# Tuning an antibody Fv against a GST N-terminal domain protein

The starting design was an antibody Fv whose heavy chain (HC) and light chain (LC) sat across helices, a loop and a strand of its target, a GST N-terminal domain-containing protein from the Parcubacteria group.

Target sequence: MDYKLILYVKTDCPYCEKVRARAGELNITLEERNIAQMEYLDELMERGGKRQVPFLLDEERGVSMYESDDIIQYLEGRTSK

Starting design: VH: EVQLQQSGAELVRAGSSVKMSCKASGYTFTYSFMNWVKQRPGQGLEWIGYISLDSGSTKYNEKFKGKTTLTVDKSSSTAYMQLRSLTSEDSAVYFCARGIKGSRPSSLGYWGQGTTLTVSS VL: DISMTQGTSSLSARLGDRVTISCRASQDIVRLFNWYQQKPDGTVSLLIYYASKLHSGVPSRFSGSGSGTDYSLTISTLEQEDIATYFCQQAFDLPLTFGGGTKLEIK

Predicted starting complex, target first:
């Protein structure tokens, strides 16, 4: 697996937990970046434009998105052939 | 506001190479991709590839692999596309385009004006 | 590669008409789907992203819908400035691919 899926998160984030749980069910590995670290908050603001989590980045495909339901739909789409 | 300014029209001989530019202004270009799109006269749009403006990493449509080289100069906020071994089939308008910020970087919200390439025999 | 099929290459309508342009993907693209407008002078602009979201500055007479493989663009009340070619595009997988375009003319 040559690409990584990055999920920007924060501590105590129910919508982030929803995404994490679904990714686990799909056997998808997410690299989590907690925006409590200023570097990751800066990245989120540059890439997404809003201080809002969860935010998914698939850099290999040039895809990024807010909203946990949209993120889950995307992850499910990646696991179908 | 994001603006993409492309270099001027080119008239070149078959067999040569050409390098065209796309200068970005009006925003920070980090964590973004510059896409390139080909349009032959009276025809549709073909995605050539993109380059990460941050890392310089590229992805090419297989159809254009070997024909094209994408590069970026971060200090001048300029992306470049080189086409080699030109034939008449390379005669087209070439656009650079960037994704919208936020949810969909492959939704091409900002387009350059296009560079017309004419390849003569 | 995911192919995008616009069933109509040319469409004529009157000012004030409701116009719908269709596009079909060769597989489910999970609404990672965009519409573009190319004016006669060659200018290309994004109209709709994620199947139904209007890009900034796009008039509200434009709307998008669809899911799975089938998508559409609707212009609720056709205006003179809407003379253009409309392209669909999938953003689900590489290579990014476009439909063949639908040229809209006003009669």
């Amino acid at each position: 697996m040559d690409y990584k899926l990055i999920l920007y998160v924060k501590t105590d984030c129910p919508y982030c937990e929803k995404v994490r749980a679904r990714a686990g069910e799909l056997n998808i590995t997410l690299e989590e970046r907690n925006i409590a670290q200023m570097e990751y908050l800066d990245e989120l603001m540059e890439r997404g434009g809003k201080r809002q989590v969860p935010f998914l980045l698939d850099e290999e495909r040039g895809v990024s998105m807010y909203e946990s339901d949209d993120i889950i739909q995307y992850l499910e789409g990646r696991t179908s052939k | 506001e994001v603006q993409l300014q492309q270099s001027g029209a080119e008239l070149v001989r078959a067999g040569s190479s050409v390098k065209m530019s796309c200068k970005a202004s009006g925003y920070t270009f980090t964590y973004s991709f510059m896409n390139w799109v080909k349009q032959r006269p009276g025809q549709g749009l073909e995605w050539i590839g993109y380059i990460s403006l941050d890392s310089g990493s590229t992805k090419y449509n297989e159809k254009f692999k070997g024909k094209t080289t994408l590069t970026v100069d971060k200090s001048s906020s300029t992306a470049y596309m080189q086409l080699r071994s030109l034939t008449s089939e390379d005669s087209a308008v070439y656009f650079c385009a960037r994704g919208i910020k936020g949810s969909r970087p492959s939704s091409l919200g900002y387009w350059g004006q296009g560079t017309t390439l004419t390849v003569s025999s | 590669d995911i192919s995008m099929t616009q069933g109509t290459s040319s469409l004529s309508a009157r000012l004030g008409d409701r116009v719908t342009i269709s596009c079909r993907a060769s597989q489910d693209i999970v609404r990672l789907f965009n519409w573009y407008q190319q004016k006669p002078d060659g200018t290309v602009s994004l109209l709709i992203y994620y199947a139904s979201k209007l890009h900034s500055g796009v008039p509200s007479r434009f709307s998008g819908s669809g899911s799975g493989t089938d998508y559409s663009l609707t212009i609720s009340t056709l205006e003179q400035e809407d003379i253009a070619t409309y392209f669909c595009q999938q953003a689900f997988d590489l290579p990014l691919t476009f439909g063949g375009g639908t040229k809209l003319e006003i009669k």

All structures and binding outcomes here came from a structure prediction model, not from experiments. Numbering is sequential along each chain; antibody residues are marked HC or LC, and unmarked ones belong to the target.

In the middle of the interface, CDR-H3 lay along the strand from Gly62 to Met65. To one side, HC Tyr31 rested on Glu43, Glu46 and Arg47, while HC Tyr50 and HC Lys59 engaged the loop around Glu60. To the other, the light chain met the helix running from Asp70 to Arg78 and also reached Arg61. This design was the first parent, and a mutant replaced its parent only if it was predicted to do better.

## 1. LC D93A

The model judged LC D93A far less likely to bind than the parent. LC Asp93, in CDR-L3, had formed salt bridges with Arg61 and Arg78, and with alanine there the antibody could not be placed reliably. The carboxylate was probably an anchor between these positive side chains.

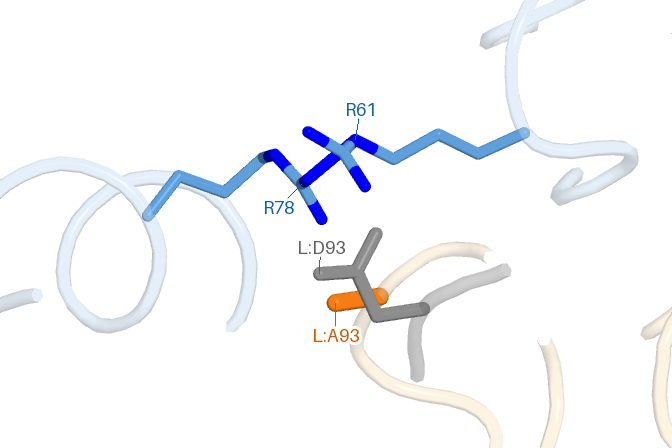
LC D93A near Arg61 and Arg78, with the old side chain in gray, the new one in orange and target residues in blue. Each close-up shows one of several predicted models, with close polar atoms joined by dashes; the text goes by what most predictions agree on, which may be fewer bonds.

## 2. LC L32K

Predicted binding became far less likely with LC L32K. The CDR-L1 leucine had rested against Tyr74, whereas the mutant gave no trustworthy complex. Burying a charge is costly, which may be why lysine suited this hydrophobic spot so poorly.

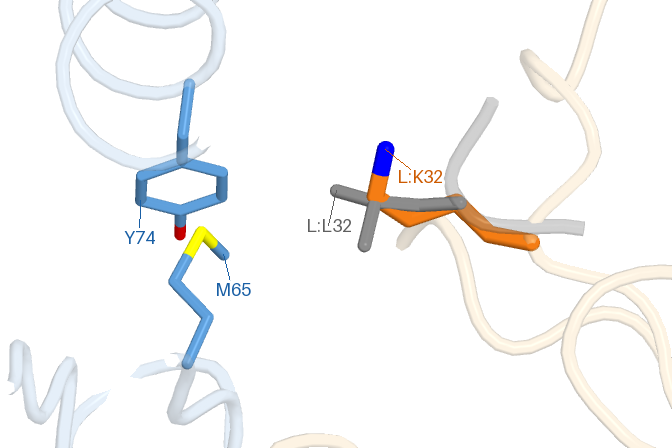
LC L32K beside target Met65 and Tyr74.

## 3. LC V30I

LC V30I was less likely to bind, by the model. The CDR-L1 valine had only grazed Gln73 and Gly77, yet adding a methylene group left the docking uncertain. Such light contacts do not explain the result.

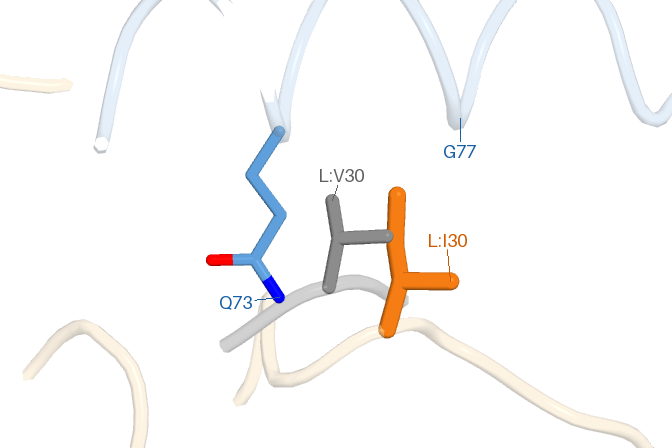
LC V30I with target Gln73 and Gly77.

## 4. HC K101R + P105A

The model rated HC K101R + P105A more likely to bind, and it became the parent. In CDR-H3, HC Lys101 had merely brushed the stretch from Met45 to Gly48, while the arginine settled against Gly48 and Gly49. HC Ala105 gave up proline's packing on Val63 and Ser64 but gained a backbone hydrogen bond with Gly62. Elsewhere, HC Tyr50 lost its bond to Glu59, and the HC Ser106 side chain lost its bond to Gly62.

Unlike proline, alanine has a backbone NH to offer a strand, which may have helped. Because the mutations came together, neither can be credited alone.

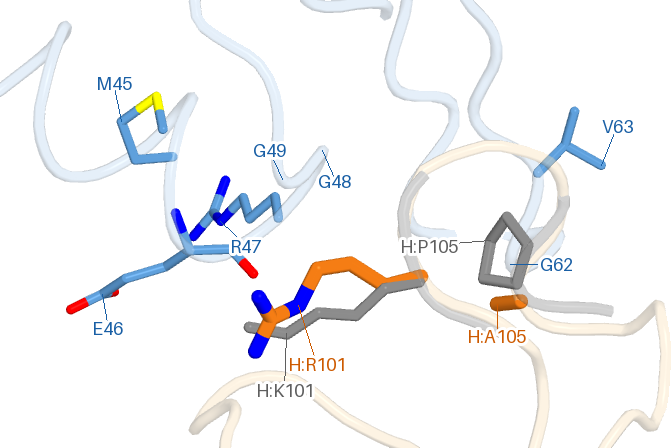
HC K101R + P105A with target Met45 to Gly49, Gly62 and Val63.

## 5. LC V30P + F92Y

With LC V30P + F92Y, the model found binding less likely. LC Val30, which in this parent leaned on Tyr74, gave way to a proline against Gln73. In CDR-L3, LC Tyr92 kept phenylalanine's contacts with Tyr74 and Arg78, traded packing on Gly77 for a hydrogen bond to its backbone, and reached Lys81. Proline may have constrained CDR-L1, or the hydroxyl may not have repaid the cost of shedding water; this mutant could not separate the two.

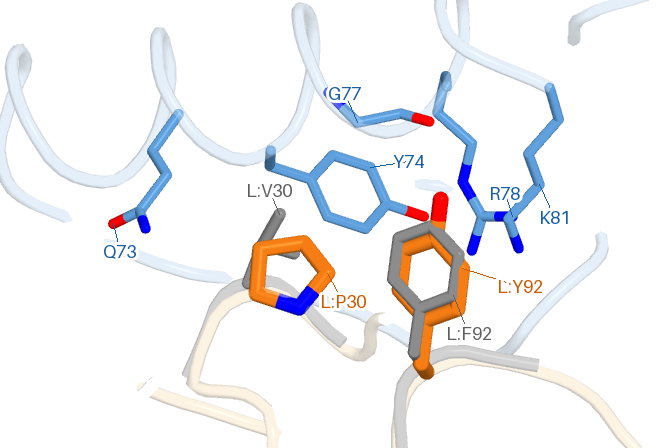
LC V30P + F92Y among target Gln73, Tyr74, Gly77, Arg78 and Lys81.

## 6. LC Y50P

LC Y50P lowered the predicted likelihood of binding. The CDR-L2 tyrosine had lain against Asp70 and hydrogen-bonded to it, while proline made no consistent contact. The loss of that reach, and perhaps a distorted loop, could account for the drop.

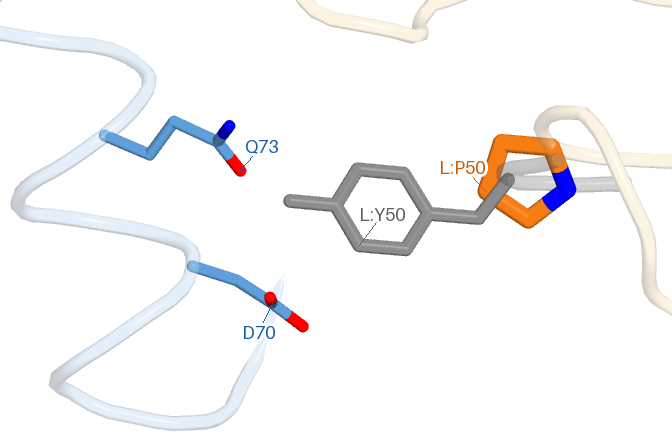
LC Y50P near target Asp70 and Gln73.

## 7. HC R104A

HC R104A came out of the model more likely to bind and was carried forward. The CDR-H3 arginine had packed against Met65, whereas alanine only skimmed Gly62, Val63 and Ser64. Less contact thus did better, possibly because a small side chain let the loop sit more comfortably along the strand.

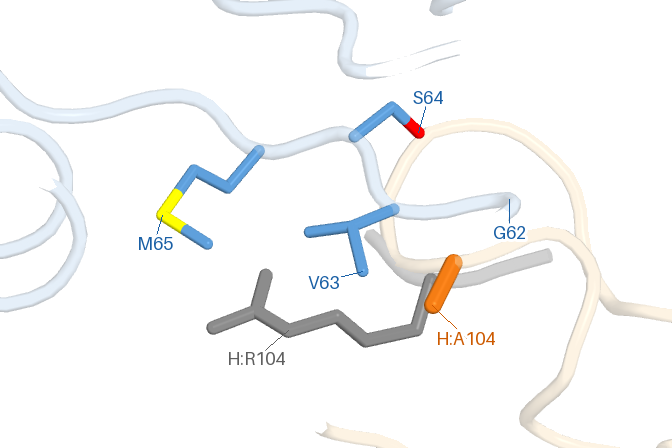
HC R104A along target Gly62, Val63, Ser64 and Met65.

## 8. HC G102L

By the model, HC G102L was far less likely to bind. The glycine's backbone had hydrogen-bonded with that of Arg47. Leucine lost this bond, instead touching Gly48 and Tyr66 and bonding through its backbone to Ser64. Glycine permits tight approaches and unusual backbone angles, and the new packing apparently could not replace them.

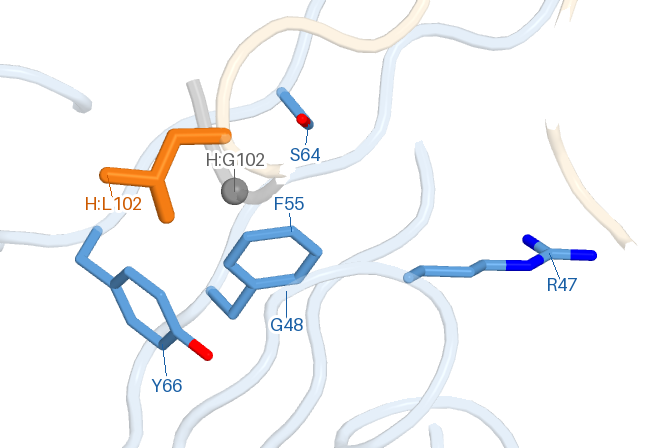
HC G102L with target Arg47, Gly48, Phe55, Ser64 and Tyr66.

## 9. HC T28R + R101E

The double mutant HC T28R + R101E was predicted to be less likely to bind. In CDR-H1, HC Arg28 turned a glancing contact with Glu46 into packing and a salt bridge, although HC Thr30 lost its hydrogen bond there. HC Arg101 had bonded to the Glu46 backbone and covered Arg47 to Gly49, but glutamate kept only Gly49.

Backbone carbonyls at the end of a helix tend to favor a nearby positive charge. That makes the charge reversal a plausible cause, though it was not tested alone.

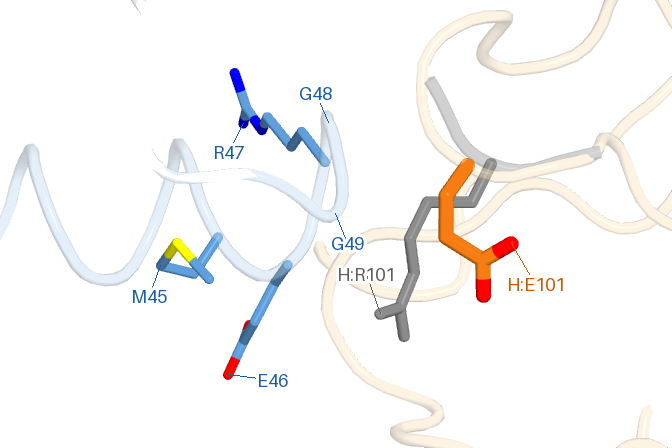
HC R101E beside target Met45 to Gly49.

## 10. LC A91I

Binding was less likely for LC A91I, according to the model. Both the old and new CDR-L3 residues hardly touched Val63, but their neighbors changed. Packing disappeared between LC Leu32 and Val63, LC Tyr50 and Asp70, and LC Phe92 and Tyr74, while LC Lys53 gained a salt bridge with Asp70. The branched side chain probably nudged the surrounding loops out of place.

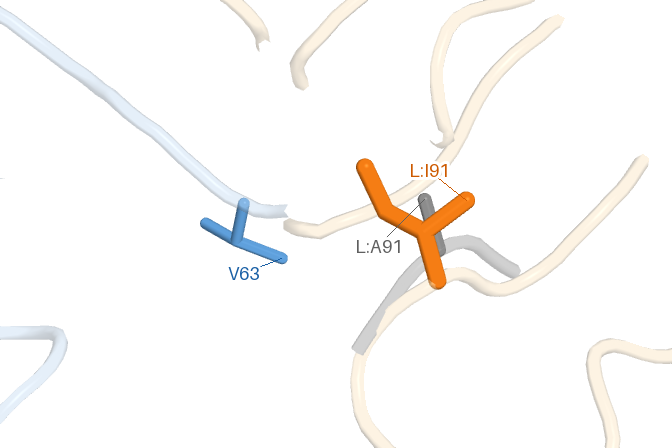
LC A91I near target Val63.

## 11. LC A91G

LC A91G raised the modelled likelihood of binding and gave the next parent. Glycine, like alanine, scarcely reached Val63. Across the interface, HC Asp54 gained a salt bridge with Arg47 but came near the like-charged Glu59, and HC Thr30 lost its bond to Glu46. Taken with the isoleucine result, this suggested that less bulk here helped the Fv seat itself, an indirect effect.

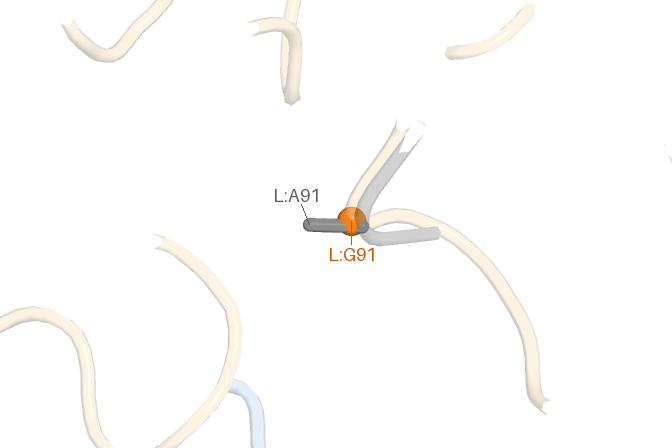
LC A91G, with no target residue close enough to be drawn.

## 12. HC G102L

Tried on this newer parent, HC G102L was far less likely to bind in the model. Leucine kept the backbone bond to Ser64 and packed against Gly48, Phe55 and Tyr66, but again lost the bond with Arg47. HC Tyr31 came off Glu46 as HC Thr30 engaged it, and HC Tyr50 switched its bonding from Glu59 and Gly62 to Glu60. The same outcome on different parents strengthened the case that the loop needed glycine here.

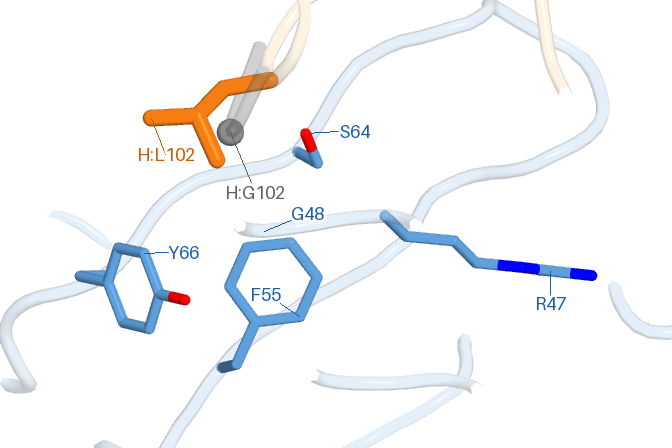
HC G102L amid target Arg47, Gly48, Phe55, Ser64 and Tyr66.

## 13. LC R31N

LC R31N left the predicted likelihood of binding about the same, so the parent stayed. The CDR-L1 arginine had made a salt bridge with Asp70 and a hydrogen bond to Gln73, while asparagine just brushed Gln73. Those polar contacts seemed to add little, as often happens when water competes for the same groups.

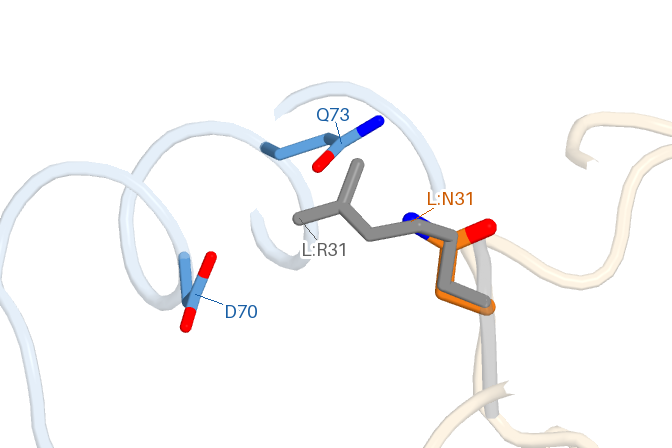
LC R31N with target Asp70 and Gln73.

## 14. HC A104R

Restoring the original residue with HC A104R made binding far less likely, by the model. In this parent, alanine had nestled against Gly62 and Val63 with a backbone bond to Ser64. Arginine still bonded with Ser64, but packed on Met65 instead and formed a salt bridge with Asp70, while LC Arg31 lost Asp70 and Gln73.

Mutant 13 had suggested that those LC Arg31 contacts were dispensable, so a poorer fit along the strand is the likelier explanation. Neither the new salt bridge nor the parting of HC Asp54 from Glu59 compensated.

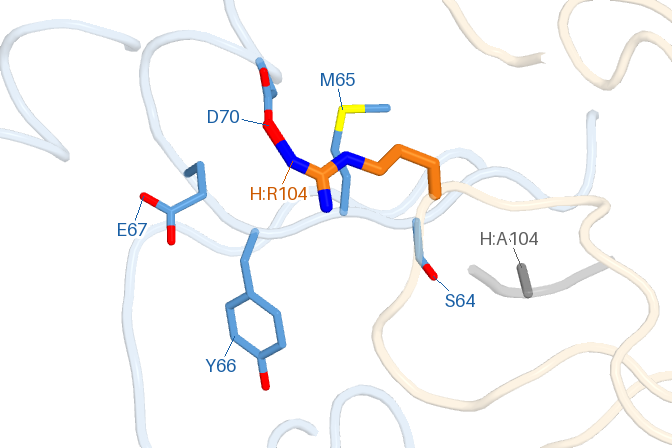
HC A104R, with the old binder laid onto the new pose, near target Ser64 to Glu67 and Asp70.

## 15. LC L96Y

The model found LC L96Y more likely to bind, and the mutation was kept. The CDR-L3 leucine had made no lasting contact with the target, whereas tyrosine hydrogen-bonded to the backbone of Arg61 and Gly62. HC Tyr50 also gained packing on Arg61, and HC Asp54 no longer sat close to Glu59. The longer, hydroxyl-tipped side chain probably helped by reaching polar groups that leucine could not satisfy.

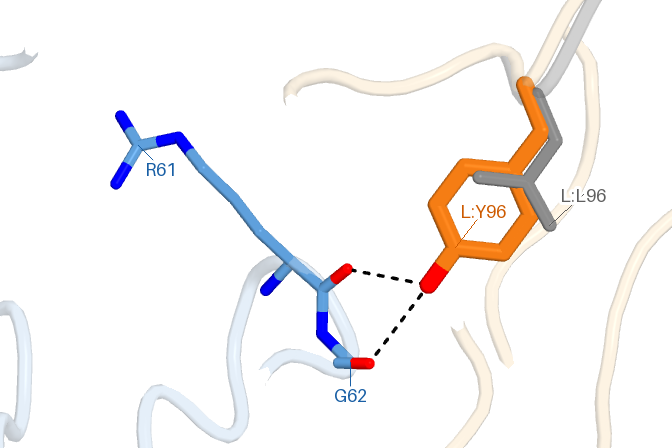
LC L96Y beside target Arg61 and Gly62.

## The resulting design and what the target wants

The best design was mutant 15, carrying HC K101R + R104A + P105A and LC A91G + L96Y. By the model, it was far more likely to bind than the starting design, and its interface was predicted with confidence.

Final design: VH: EVQLQQSGAELVRAGSSVKMSCKASGYTFTYSFMNWVKQRPGQGLEWIGYISLDSGSTKYNEKFKGKTTLTVDKSSSTAYMQLRSLTSEDSAVYFCARGIRGSAASSLGYWGQGTTLTVSS VL: DISMTQGTSSLSARLGDRVTISCRASQDIVRLFNWYQQKPDGTVSLLIYYASKLHSGVPSRFSGSGSGTDYSLTISTLEQEDIATYFCQQGFDLPYTFGGGTKLEIK

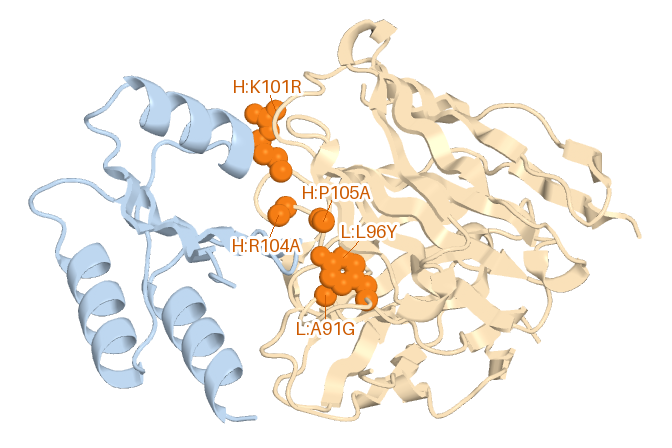
The whole final complex, with the target in pale blue, the binder in pale orange and side chains that differ from the start as orange spheres.

The predictions favored a CDR-H3 that met Arg47, Gly62 and Ser64 through its backbone. That meant glycine at HC 102 and a small residue such as alanine at HC 104. Arginine at HC 101 and alanine at HC 105 were favored as a pair. HC Tyr31, HC Tyr50 and HC Lys59 also contacted the target but were never varied.

On the light chain, the model preferred an acid at LC 93 for Arg61 and Arg78, and a hydrophobic residue at LC 32 for Val63, Met65 and Tyr74. It also favored tyrosine at LC 50 against Asp70, tyrosine at LC 96 for the Arg61 and Gly62 backbone, and glycine at LC 91. Nothing tried improved on LC Val30 or LC Phe92, while LC 31 tolerated asparagine.

The predictions argued against bulk at HC 102, HC 104 or LC 91, lysine at LC 32, proline at LC 50, and removal of the LC 93 charge. Extra salt bridges were no guarantee of a gain, and a close fit along the target's backbone appeared to matter more.